The target is a stress-response A/B barrel domain-containing protein from bacteria.

Target sequence: MLDHYVMFKLKAEYKKDLGEIVKQLKQLQKDVPAIKYSEVLVDQLHGPNSFDVMFHIRVANKETFKKDYMLHPKHIPVQKYIEARVCGIADIDVES

Starting nanobody, numbered sequentially along the chain: EVQLVESGGGLVQAGGFLRLSCELRGSIISSYIMAWFRQAPGKEREFVAGMLPDGDAAEFVKGRFTISRDNAKSTVYLQMSSLKPEDTAIYFCARLSYVISGGISKLDIYWGRGTQVTVSS

Modelled complex:
Amino acid sequence: MLDHYVMFKLKAEYKKDLGEIVKQLKQLQKDVPAIKYSEVLVDQLHGPNSFDVMFHIRVANKETFKKDYMLHPKHIPVQKYIEARVCGIADIDVES
Amino acid sequence: EVQLVESGGGLVQAGGFLRLSCELRGSIISSYIMAWFRQAPGKEREFVAGMLPDGDAAEFVKGRFTISRDNAKSTVYLQMSSLKPEDTAIYFCARLSYVISGGISKLDIYWGRGTQVTVSS
Repeated sequence: MLDHYVMFKLKAEYKKDLGEIVKQLKQLQKDVPAIKYSEVLVDQLHGPNSFDVMFHIRVANKETFKKDYMLHPKHIPVQKYIEARVCGIADIDVES
Repeated sequence: EVQLVESGGGLVQAGGFLRLSCELRGSIISSYIMAWFRQAPGKEREFVAGMLPDGDAAEFVKGRFTISRDNAKSTVYLQMSSLKPEDTAIYFCARLSYVISGGISKLDIYWGRGTQVTVSS
């Protein structure tokens, strides 16, 4: 199994779009069959080191992540929407 | 200068076959994700098939569309079979890569001009 964890920090002018981002990330579970499990977490403390949202997905392996998730027709527009609105991204990928 | 030159579109009958070609100029084709998208009238542009640099393919029109690549000709192909009227669209070749811009990982997309495919009954 591969666990992908990604955190997003929104640009100040796009913080109002957090709700829509959360909606689109949650919709990916329904739209992308390769996702075995997903979770969307929203930051509650808003400290100087805080990101705004974390997305966790679990897929079968690294190949599935690249082919069936990152290139999925439903993921591509979500990627474009989010990448236009963020000033920071951090991720970690763990295979078990 | 990066250029994507599509060809092979046209009018074809339902149940028919068509092969689209896209020549990549100004880049090494095996260094990028090469992809086909399509856009039907009034619809958003959607991903159809892609080929990773290592030669692995992702194909989302089950059993009917196959992507392939010829590195010597710097060309990617979309083999379309069992065509249906719902496949009618402008088909775009694209070069994709994940790049860092402003400290952010972004999906960089270089678009071709597109080639029309029309499937008639």

All structures and binding effects described here are computed predictions, and none has been measured.

The first candidate carries L96->N in the nanobody's CDR3 and is predicted to diminish binding sharply. L96 only grazes target L71, yet with asparagine there the binder has no reliable placement on the target. So small a contact hardly explains the loss; a polar amide may instead disturb hydrophobic packing at the base of the loop. The starting design remains the parent sequence.

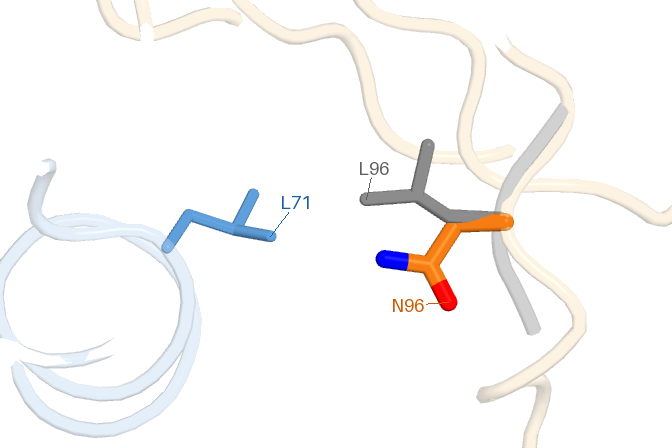
L96->N is laid onto the parent's pose near target L71, with the old side chain gray, the new one orange and the target residue blue. Only one of the repeated predictions is pictured each time, with dashes for its possible hydrogen bonds; the text goes by what most predictions agree on, which may be fewer bonds.

Pairing L52->Q in CDR2 with K106->Y in CDR3 is predicted to diminish binding greatly. In the parent sequence, L52 rests against target K67 and K106 against target E83, whereas the candidate yields no dependable complex. Losing a hydrophobic side chain or losing a positive charge beside an acid could each matter, but the pair cannot separate them. Neither is kept.

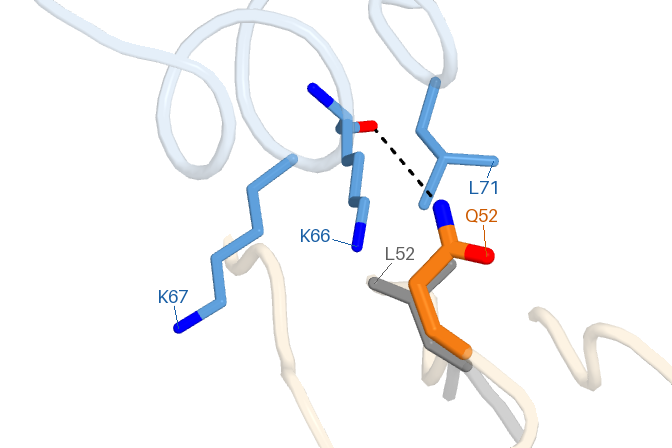
Binder L52->Q is shown with target K66, K67 and L71.

Two CDR1 mutations, I28->T and S30->T, are together predicted to boost binding strongly. Neither position holds a steady contact with the target before or after, so contacts do not explain the gain. Threonine, small, polar and beta-branched, might influence the loop's shape, though neither mutation can be credited alone. Both enter the parent sequence.

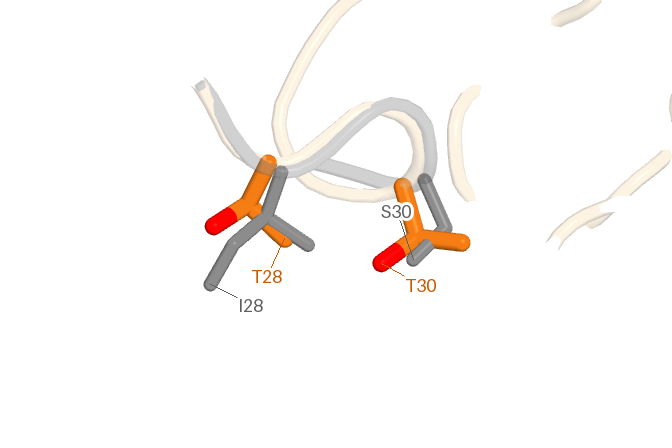
Binder I28->T and S30->T are shown, with no target residue near enough to draw.

In CDR2, A57->V is predicted to diminish binding. A57 makes a backbone hydrogen bond with target K67, while valine only brushes that residue. Its bulkier, branched side chain may nudge this stretch of backbone out of position. Alanine stays.

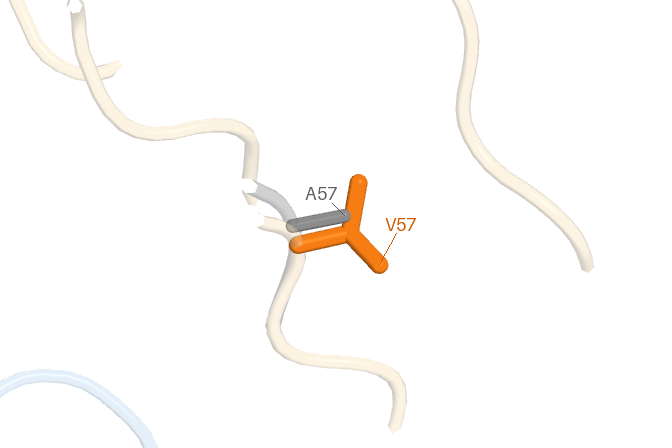
Binder A57->V appears with no target residue within drawing range.

A candidate with L107->I in CDR3 is predicted to diminish binding severely. L107 forms backbone hydrogen bonds with K80 and E83 on a target helix, and the isoleucine version cannot be placed with confidence. The two side chains are similarly hydrophobic, but isoleucine branches closer to the backbone and could distort the geometry those bonds need. The parent sequence is unchanged.

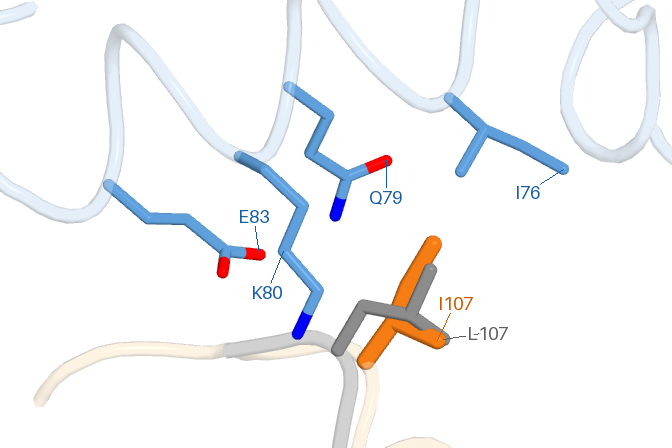
Binder L107->I is shown beside target I76, Q79, K80 and E83.

The CDR2 mutation D56->F is predicted to diminish binding by a wide margin. D56 lies against target K67 and forms a salt bridge with it, whereas phenylalanine leans on target E63. Nearby, binder L52 trades its contact with K67 for one with target L71. An uncharged ring seems a poor substitute for an acid beside lysine, and D56 is retained.

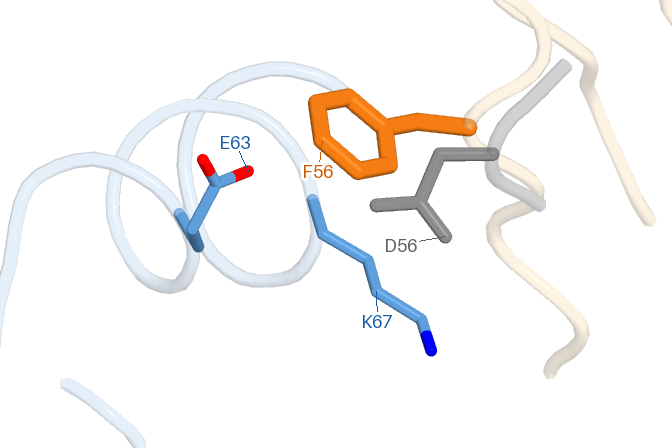
Binder D56->F is shown with target E63 and K67.

With I104->P in CDR3, the predicted effect is greatly diminished binding. I104 lies along target V86, C87, G88 and I89, where a loop runs into a strand, and the proline candidate has no trustworthy bound arrangement. Proline offers less hydrophobic reach and restricts the backbone, either of which could spoil the fit along this stretch. The mutation is dropped.

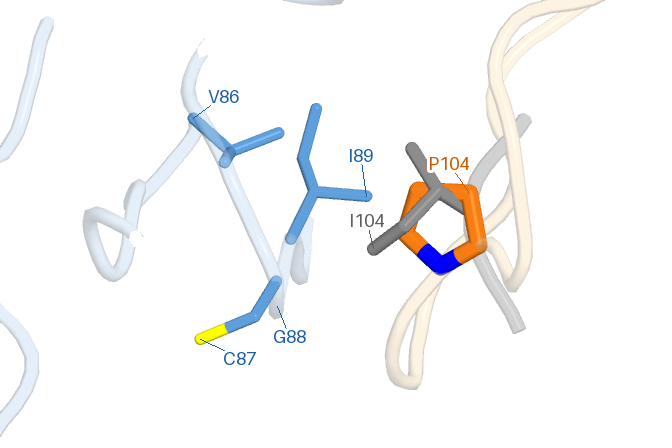
Binder I104->P is shown against target V86, C87, G88 and I89.

S101->T, also in CDR3, is predicted to boost binding. Neither serine nor threonine touches the target consistently, leaving the gain without a direct explanation. Threonine keeps the hydroxyl and adds a methyl group, which might steady the loop. T101 joins T28 and T30 in the parent sequence.

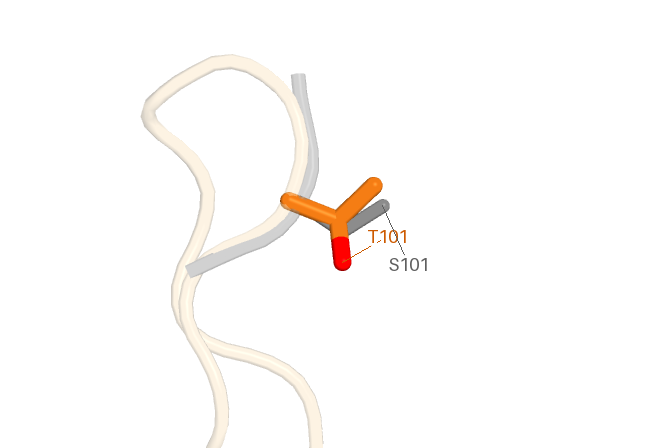
Binder S101->T is shown, with no target residue close enough to include.

Combining A57->S in CDR2 with K106->I in CDR3 is predicted to diminish binding steeply. In the current parent, A57 only skims target K67, while K106 sits against target E83; the candidate gives no reliable placement. Serine adds polarity at a marginal contact, and isoleucine removes a charge that complements the glutamate. This candidate cannot apportion the loss between them, and both are discarded.

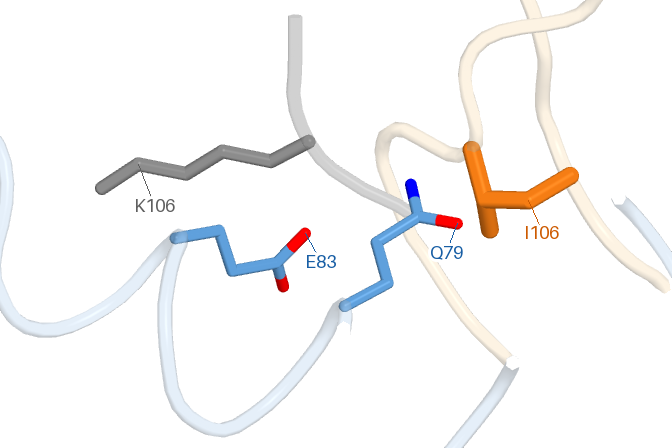
Binder K106->I is laid onto the parent's pose near target Q79 and E83.

The single mutation L52->F in CDR2 is predicted to boost binding. Leucine contacts target K67 and L71, whereas phenylalanine contacts K66 and L71. Binder D54 and D56 both gain salt bridges to K66, and D56 also settles against that lysine and no longer sits near the like charge of target E63. Binder L107 gives up its packing against target K80. The ring plausibly suits L71 and the hydrocarbon stem of K66, leaving the lysine's charged tip to the two acids. F52 is carried forward.

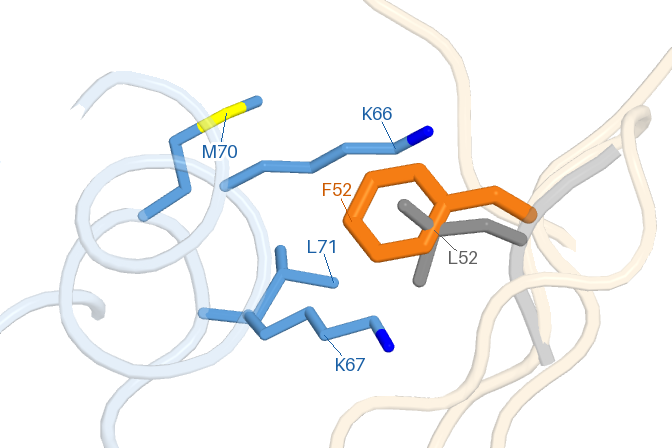
Binder L52->F is shown among target K66, K67, M70 and L71.

Together, D56->E in CDR2 and Y98->N in CDR3 are predicted to diminish binding heavily. D56 touches target K66 and K67 and forms a salt bridge with K66, but the longer glutamate ends up near the negative charge of target E63. Y98 rests on target M70, while asparagine finds no lasting contact. Binder L107 also loses its contact with target I76. Charge repulsion and lost aromatic packing are both plausible causes, and neither mutation is adopted.

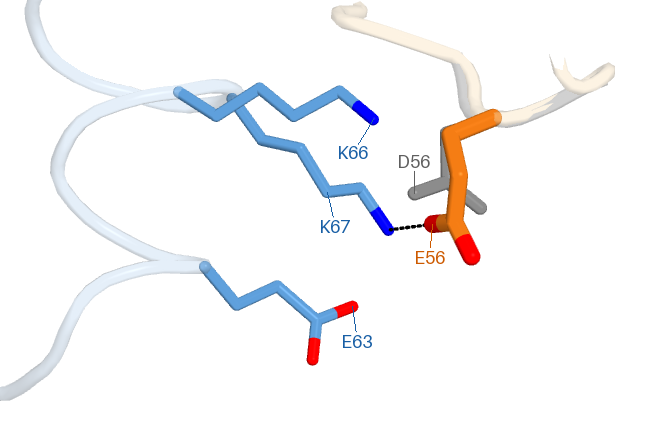
Binder D56->E is shown with target E63, K66 and K67.

In CDR3, L107->D is predicted to diminish binding sharply. The parent's leucine lies against target I76 and makes backbone hydrogen bonds with K80 and E83. With aspartate, no convincing complex emerges. A carboxylate is probably ill suited to a site between hydrophobic I76 and acidic E83, and the earlier isoleucine result suggests that shape matters as well. L107 remains.

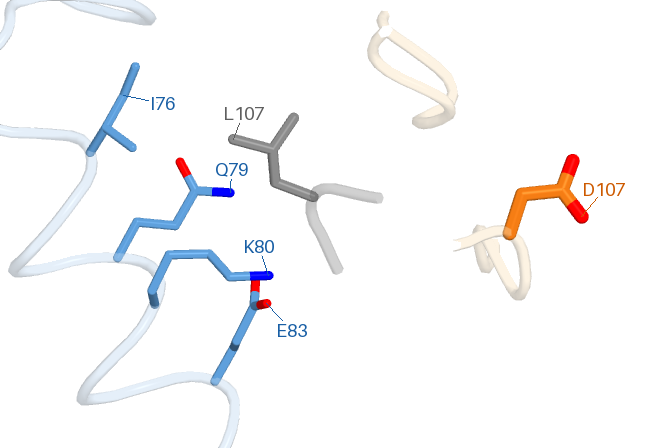
Binder L107->D is overlaid on the parent's pose beside target I76, Q79, K80 and E83.

Tested alone, K106->I is predicted to diminish binding greatly. Lysine sits against target E83, whereas isoleucine makes only glancing contact with I76 and E83, and the binder shifts on the target. Binder F37, Y98 and I104 lose their contacts with target I76, M70 and C87, respectively. Binder A58 now meets target L71, and I100 and I104 meet M70, apparently without compensating. A long, positive side chain near E83 may help hold the binder's orientation, and K106 stays.

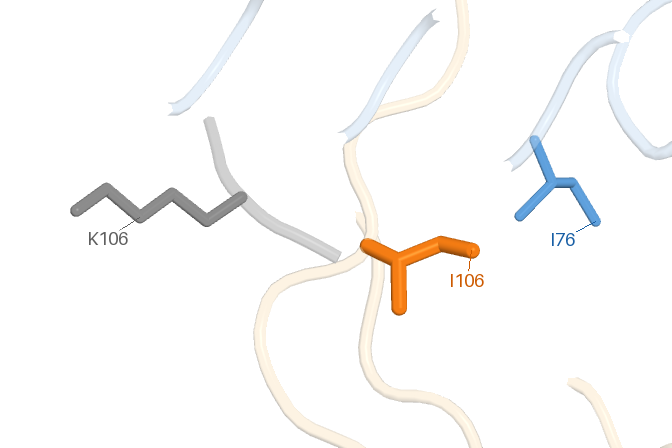
Binder K106->I is shown near target I76, with the parent laid onto the candidate's pose.

A candidate bearing F52->I in CDR2 is predicted to diminish binding drastically. F52 spans target K66 and L71, while the isoleucine version has no dependable placement. Because leucine also supports a bound pose here, hydrophobicity alone seems insufficient: branching next to the backbone may fit this site poorly. The parent sequence keeps phenylalanine.

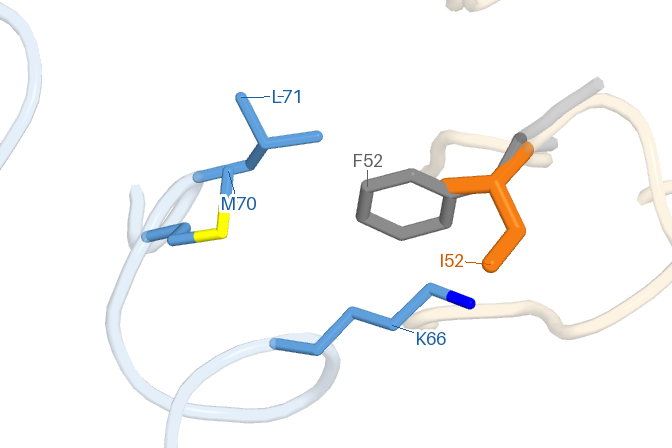
Binder F52->I is laid onto the parent's pose with target K66, M70 and L71.

When F52->I is joined by D56->E, the pair is predicted to diminish binding severely. In the parent, F52 contacts target K66 and L71, and D56 contacts K67 while forming a salt bridge with K66. The candidate cannot be positioned reliably. F52->I causes a large loss by itself, so this shows only that glutamate does not rescue it. Both mutations are set aside.

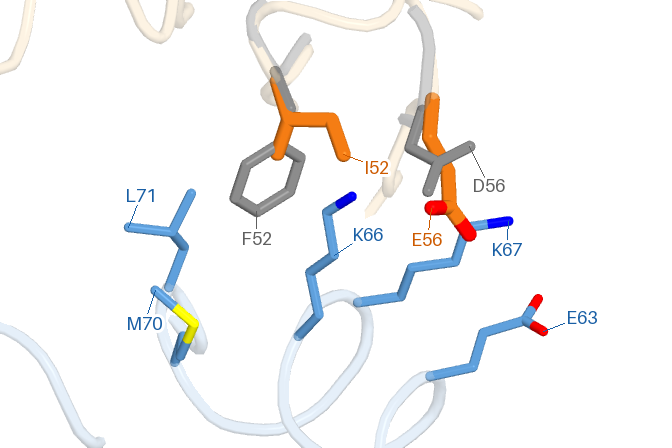
Binder F52->I and D56->E are overlaid on the parent's pose with target E63, K66, K67, M70 and L71.

A58->R in CDR2 is predicted to diminish binding strongly. Alanine rests against target K67; arginine keeps that contact and adds packing and a salt bridge with target D68. However, binder F52 and D54 switch from target K66 to K67, while D56 loses its packing against K66 and approaches the like charge of E63. The new salt bridge appears not to repay the disruption around K66, and A58 is retained.

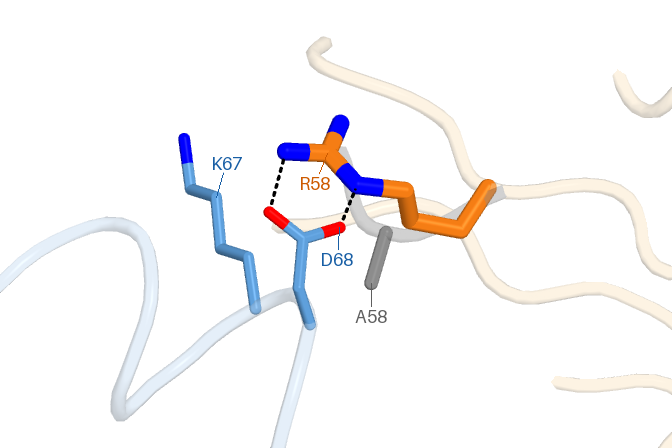
Binder A58->R is shown with target K67 and D68.

The best design overall carries I28->T, S30->T, L52->F and S101->T. Together these are predicted to boost binding greatly over the start, with a confidently modelled interface.

Final sequence: EVQLVESGGGLVQAGGFLRLSCELRGSTITSYIMAWFRQAPGKEREFVAGMFPDGDAAEFVKGRFTISRDNAKSTVYLQMSSLKPEDTAIYFCARLSYVITGGISKLDIYWGRGTQVTVSS

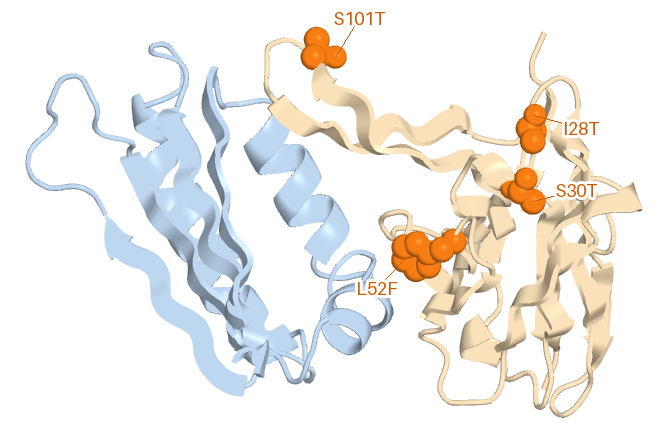
The whole final complex shows the target in pale blue and the binder in pale orange, with side chains that differ from the start as orange spheres.

The predictions favor a binder that covers target M70, L71, P73 and I76 with hydrophobic and aromatic side chains. Binder I33, Y98 and the framework residues F37, F47 and F60 supply much of this surface, although none is mutated alone. Around target K66 and K67, the preferred binder arrangement is an aromatic ring at 52, aspartates at 54 and 56, and small alanines at 57 and 58. In CDR3, the models favor hydrophobic I104 along the target strand from C87 to I89, positive K106 beside target E83, and leucine at 107, touching target I76 and making backbone hydrogen bonds with K80 and E83. Threonines at 28 and 30, as a pair, and at 101 help without steady target contact.

The predictions disfavor isoleucine at binder positions 52, 106 and 107, proline at 104, asparagine at 96, aspartate at 107, and bulky replacements at 56 to 58. A new contact is best judged by what it displaces, since even an added salt bridge can accompany weaker predicted binding when its neighbors lose their hold on target K66.